User: Which surface of Bubble protein does this 90-residue minibinder cover?

Target: MQISLFTVTVLAVSGAHAATHKAAACVSNRMSSPVGGTPFSPSYNWQTTYEVLADATQCACDMYKQRNTGGEWWDTCTDCTFDGTICTSAEGHIGGDEFTYYCENKCGAQGAEAD

Starting binder: QKKKLIVREIEYDGDDPDAGPEPYATPYKGAPTSLKALLSLARILIGRYPDYASKGSYMEYDENNDVLYVFLKNPKTGKRVLIEIYAEDQ

Folding the sequences together gives this model.
Amino acid sequence: MQISLFTVTVLAVSGAHAATHKAAACVSNRMSSPVGGTPFSPSYNWQTTYEVLADATQCACDMYKQRNTGGEWWDTCTDCTFDGTICTSAEGHIGGDEFTYYCENKCGAQGAEAD
Amino acid sequence: QKKKLIVREIEYDGDDPDAGPEPYATPYKGAPTSLKALLSLARILIGRYPDYASKGSYMEYDENNDVLYVFLKNPKTGKRVLIEIYAEDQ
Repeated sequence: MQISLFTVTVLAVSGAHAATHKAAACVSNRMSSPVGGTPFSPSYNWQTTYEVLADATQCACDMYKQRNTGGEWWDTCTDCTFDGTICTSAEGHIGGDEFTYYCENKCGAQGAEAD
Repeated sequence: QKKKLIVREIEYDGDDPDAGPEPYATPYKGAPTSLKALLSLARILIGRYPDYASKGSYMEYDENNDVLYVFLKNPKTGKRVLIEIYAEDQ
């Protein structure tokens, strides 16, 4: 009576994704504004400022070093190392979303920057 | 007393790096920042501009104000970025 079914099988997604990083830091107070231009020829140059928080970065780096959430490259980072300013992973284990989560939700920052 | 590192990034047009936006960083009067720390942070920031870090890009350190300047150029579009990295007291 009822049907069968089928299947749509392949969603080939070719986009670059899941970018992983070799360096990241926690940041706060990110602000952007336009700058530059003249009365006769306005420019749309942009300025962005933010603070890099070394203590928050160390906190996030230490937590990521202890992370074990699955089998993907960003699920662990046993080589995460805090150098006094930034968190580094020579093998590129740092996931941008994952580091941002630690910065924002565990370590008191408002975001992250990664290479 | 903890220092915090401030980053200012400015995108602009032009082929002449001397015609770019005026540097803004505020002179730091506390304990000096290690140049190693400024260079570590610059690594992240340069990595965010892969199309810009090419021929015509360079760094300058202003030792009097303890500011690292990074000048990046996109050779295909002529767009530029100035990054300033410096410390501030709380």

Expert: It covers an exposed strand edge and the patch beside it. The binder's first strand pairs with the target's W46, T48, Y50 and V52 through backbone hydrogen bonds. The binder's helix lies across a largely nonpolar patch that includes the target's A23, A24, A25, I86 and A114, bordered by the acidic D83 and E113. All structures and outcomes here are computed predictions, and none is confirmed by experiment.

User: How does the first trial, A37->R in the binder's helix, fare?

Expert: It scores far below the starting design, which remains the incumbent, meaning the best so far and the basis for the next trial. The binder's A37 just grazes the target's T85, and with arginine there is no reliable placement of the binder. A long, charged side chain may not fit where a methyl group does.

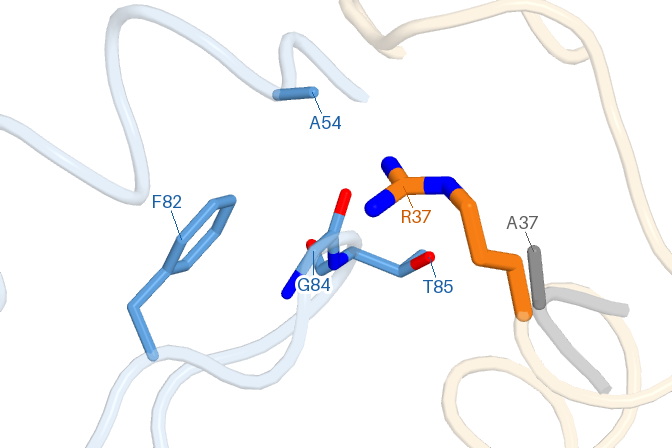
The binder's A37->R is overlaid on the earlier pose, with the old side chain gray, the new one orange, and the target's A54, F82, G84 and T85 blue. Throughout, dashed lines are the polar contacts of just the one model drawn; a bond that most other predictions lack is treated as absent in the text.

User: What about A37->Q together with S40->K, a turn along the helix?

Expert: The pair is strongly disfavored by the calculation and is dropped. The binder's S40 hydrogen bonds to the target's D83 and rests against I86, whereas the variant's pose is too uncertain to read. Both mutations enlarge small residues facing the target, so crowding is plausible, though neither can be blamed alone.

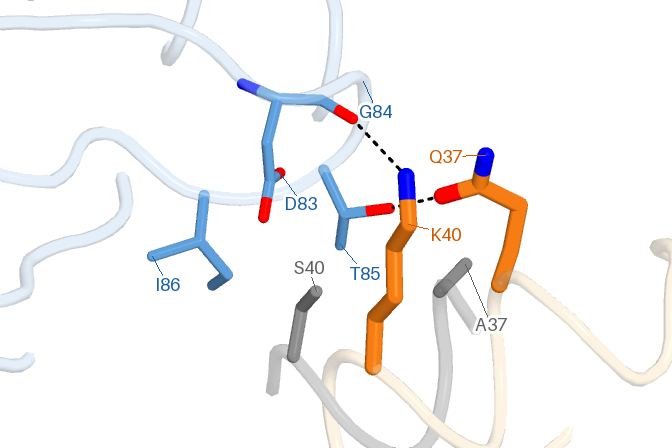
The binder's A37->Q and S40->K appear with the target's D83, G84, T85 and I86.

User: And R43->K with I44->K, also in the helix?

Expert: This variant is predicted to bind far more weakly, so the incumbent stays. The binder's R43 only skims the target, but its I44 nestles among the target's A23, A24, A25, I86, E113 and A114. Lysine there would put a charge into mostly nonpolar surroundings. That is the likelier cause, although the mutations come together and leave no trustworthy pose.

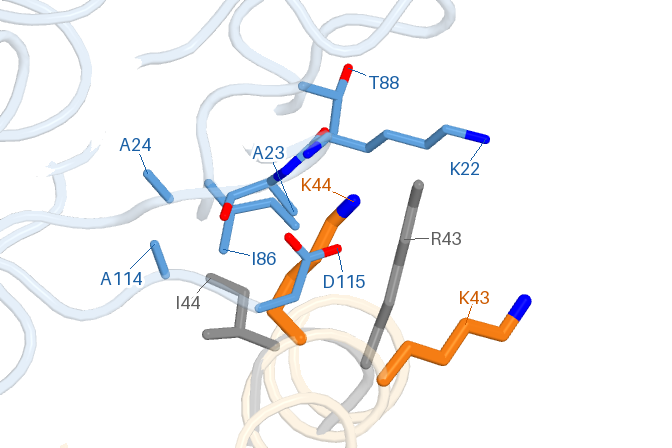
The binder's R43->K and I44->K are overlaid on the earlier pose beside the target's K22, A23, A24, I86, T88, A114 and D115.

User: What do the loop mutations G20->D and K55->P do?

Expert: They come out ahead, and both are carried forward. Neither position holds a consistent contact with the target before or after. Elsewhere, the binder's Y12 gains packing against the target's N45, while the binder's E9 loses its packing against the target's Y50. Replacing glycine and introducing proline can each restrict a loop's flexibility, but the contacts do not establish the cause or say which mutation matters.

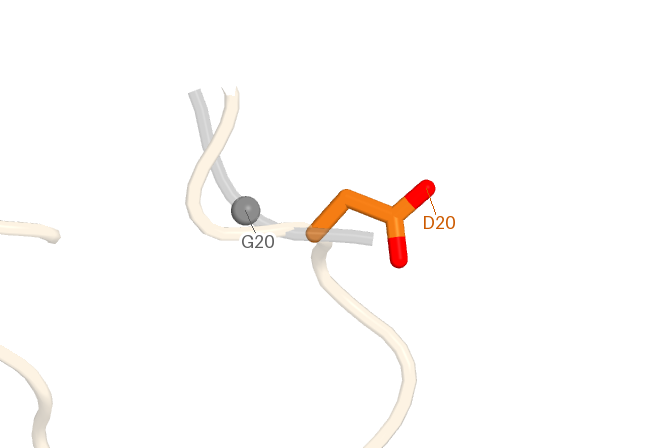
The binder's G20->D is shown with the old binder overlaid on the new pose and no target residue near enough to draw.

User: How about E60->S, in the binder's second strand?

Expert: It scores level with the incumbent and is not kept. The glutamate brushes the target's L5, F6 and T7, and the shorter serine makes no lasting contact. Those glancing touches apparently contribute little.

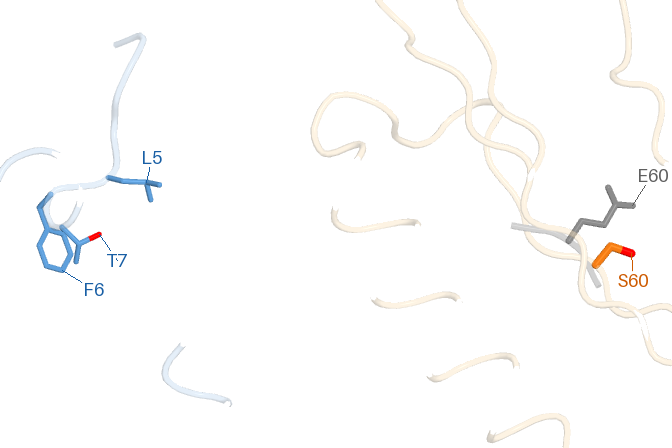
The binder's E60->S is drawn with the target's L5, F6 and T7.

User: And Y58->W on the same strand?

Expert: The calculation has no real preference, so tyrosine stays. It lies against the target's T7, while the bulkier tryptophan finds no stable contact and the binder's pose moves. That movement makes the value of the T7 contact hard to judge.

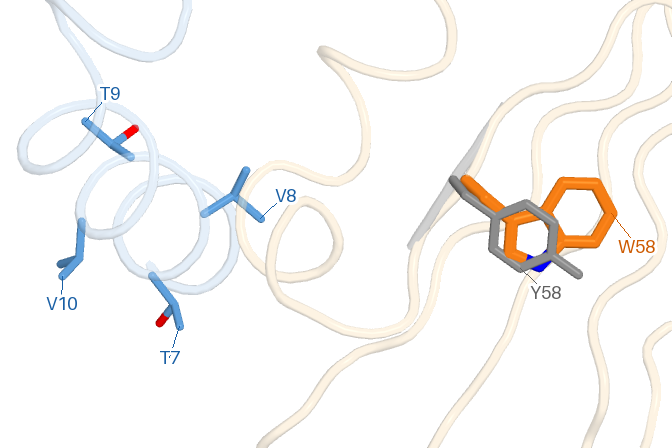
The binder's Y58->W appears beside the target's T7, V8, T9 and V10.

User: What happens with V7->L, in the binder's first strand?

Expert: It is inferior by the score, and valine is retained. Both residues make a backbone hydrogen bond with the target's Y50 and pack against it. Leucine also reaches the target's V52, and the binder's R48 gains a hydrogen bond to that same Y50, so the contacts alone do not explain the decline. Valine branches close to the backbone and generally suits strands better, which may matter here.

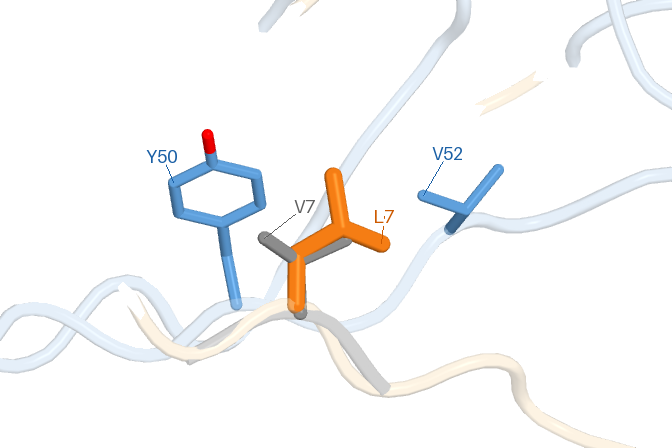
The binder's V7->L is shown with the target's Y50 and V52.

User: And its neighbor, R8->L?

Expert: The prediction is about even, leaving the incumbent in place. Arginine leans on the target's T49, and leucine on both Q47 and T49. A nonpolar side chain seems able to stand in for arginine's hydrocarbon stem, suggesting that the charge is dispensable.

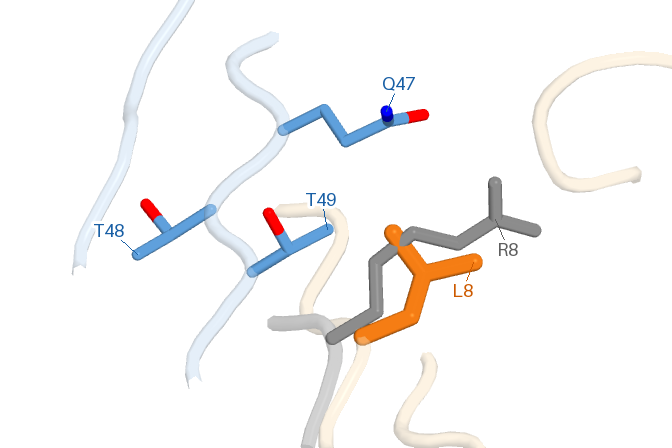
The binder's R8->L is drawn alongside the target's Q47, T48 and T49.

User: What about S54->A with P55->A, in the loop after the helix?

Expert: Together they score about the same as the incumbent, and neither is adopted. The binder's S54 hydrogen bonds to the backbone of the target's V10, while alanine, lacking a hydroxyl, only grazes that residue. Binder position 55 has no regular target contact as either proline or alanine.

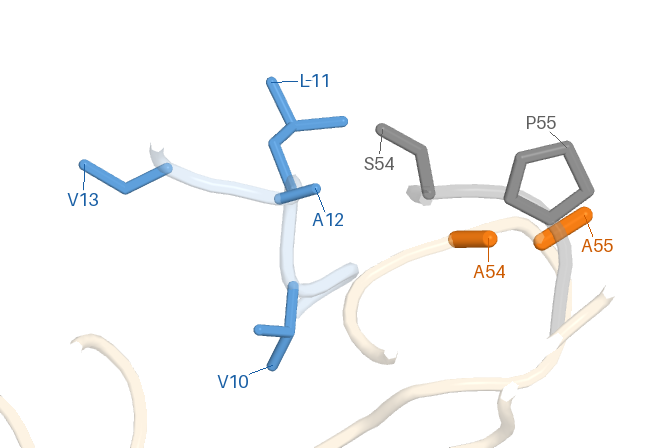
The binder's S54->A and P55->A appear with the target's V10, L11, A12 and V13.

User: And S54->A alone?

Expert: Predicted binding is again essentially unchanged, so serine stays. The hydrogen bond gives way to faint contact with the target's T9 and V10. Read with the previous trial, this suggests that neither that bond nor proline itself at binder position 55 is essential.

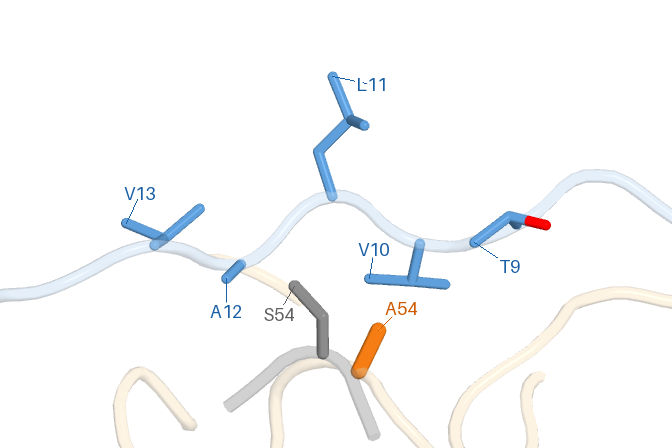
The binder's S54->A is shown beside the target's T9 through V13.

User: What does S54->D do?

Expert: It ties with the incumbent and is set aside. Aspartate loses the bond to the target's V10 and forms no persistent contact in its place. The added charge may be tolerated because it can remain in water.

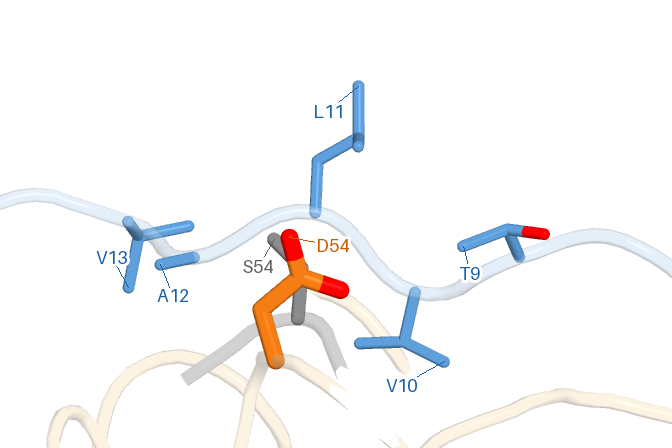
The binder's S54->D is drawn with the target's T9 through V13.

User: And S54->I?

Expert: It is neither favored nor disfavored by the calculation, and the incumbent stands. Isoleucine also gives up the bond to the target's V10 without settling against anything else on the target, and the pose changes. Small, acidic and bulky nonpolar replacements all fare alike, so this position appears to carry little of the interface.

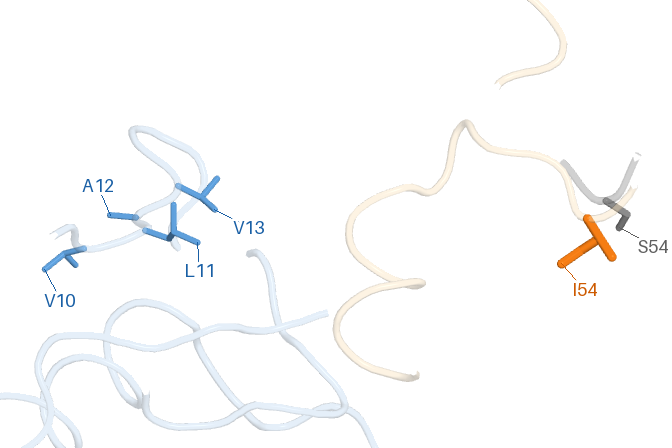
The binder's S54->I appears near the target's V10, L11, A12 and V13.

User: How does E9->D in the first strand fare with R43->H in the helix?

Expert: The pair comes out behind in the prediction and is discarded. The binder's E9 pairs with the backbone of the target's T48 and hydrogen bonds to Y50, near the similarly charged E113. The shorter aspartate keeps only the backbone bond. Histidine merely brushes the target's A23, where arginine packs. Elsewhere, the binder's K4 loses its salt bridge to the target's E51, and the backbone of the binder's A19 gains a hydrogen bond to the target's N45. Reduced reach at either mutated position could be responsible.

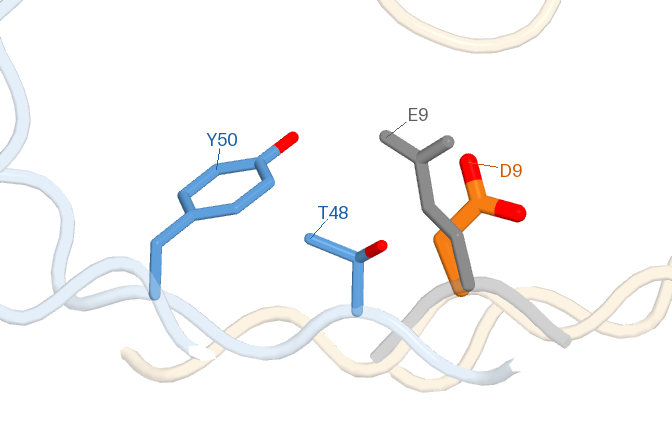
The binder's E9->D is shown with the target's T48 and Y50.

User: What about R48->K, in the helix?

Expert: Lysine is predicted to bind more tightly and joins the incumbent. It preserves the salt bridge to the target's E113, gives up arginine's packing against A114 and D115, and sits near the target's positively charged R30. Meanwhile, the binder's E9 regains its packing against the target's Y50. The local changes do not look favorable in themselves, but the slimmer lysine may let neighboring residues settle better.

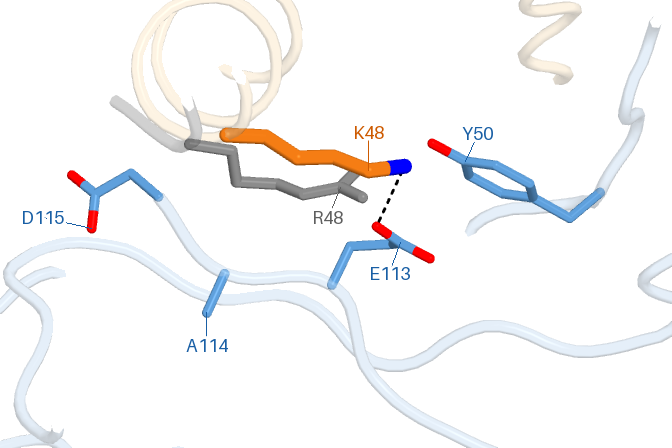
The binder's R48->K is drawn among the target's Y50, E113, A114 and D115.

User: And E9->V, back in the first strand?

Expert: It scores on a par with the new incumbent, so glutamate remains. Valine keeps the backbone bond to the target's T48 and loses the hydrogen bond and packing with Y50. It also removes a negative charge near the target's E113 and suits a strand well, which may offset those losses. Aspartate is a poorer strand former, a possible factor in the earlier paired trial.

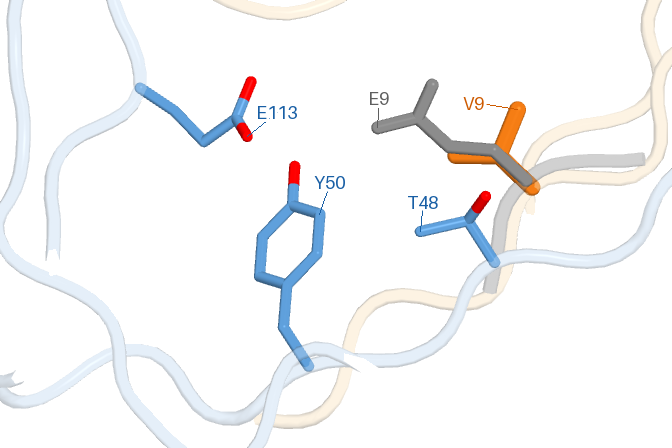
The binder's E9->V appears with the target's T48, Y50 and E113.

User: What does L45->A in the helix do?

Expert: It is superior by the score and is carried forward. Leucine and alanine both make only marginal contact with the target's Y50. Elsewhere, the binder's K36 gains a hydrogen bond to the backbone of the target's D83, and the binder's E63 gains one to the target's S4, while the salt bridge from binder K4 to target E51 is lost. The benefit looks indirect, perhaps because a smaller side chain lets the helix sit differently.

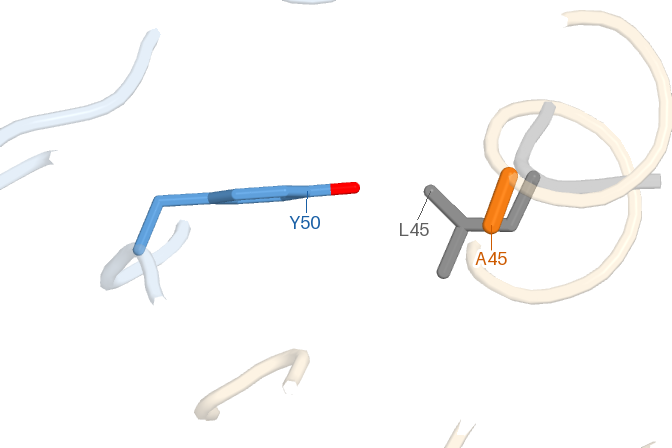
The binder's L45->A is shown next to the target's Y50.

User: Which design is best overall, and what does this target want from a binder?

Expert: The best carries G20->D, L45->A, R48->K and K55->P. It scores far above the start, and its interface is predicted with confidence.

Final binder: QKKKLIVREIEYDGDDPDADPEPYATPYKGAPTSLKALLSLARIAIGKYPDYASPGSYMEYDENNDVLYVFLKNPKTGKRVLIEIYAEDQ

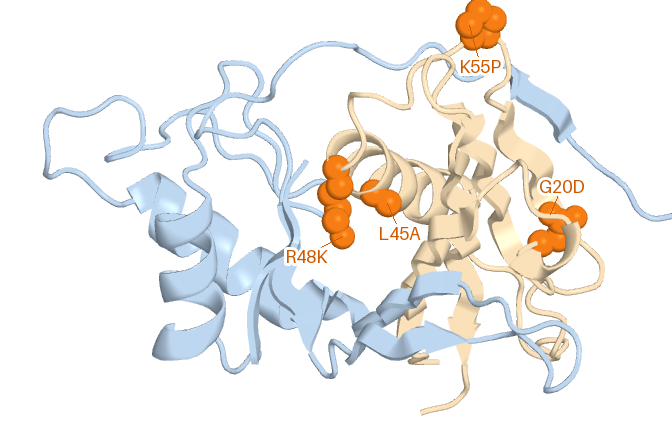
The whole final complex shows the target in pale blue and the binder in pale orange, with side chains that differ from the start as orange spheres.

The predictions favor a binder that pairs with the target's strands and lays a helix beside them. The binder's L5, V7, E9 and E11 make backbone bonds to the target's V52, Y50, T48 and W46, respectively. In the final design, the binder's S57 and M59 likewise pair with the target's V10 and V8. Valine is preferred to leucine at binder position 7, while positions 8, 9, 54, 58 and 60 tolerate the single replacements tried.

On the binder's helix, the favored pattern is small residues at 37 and 40, a hydrophobic I44 on the target's alanine-rich patch, alanine over leucine at 45, and lysine over arginine at 48, opposite the target's E113. The calculations argue against arginine at 37 and against the pairs A37->Q with S40->K, R43->K with I44->K, and E9->D with R43->H. Above all, they suggest avoiding long, charged side chains where the helix meets the target through small or nonpolar ones.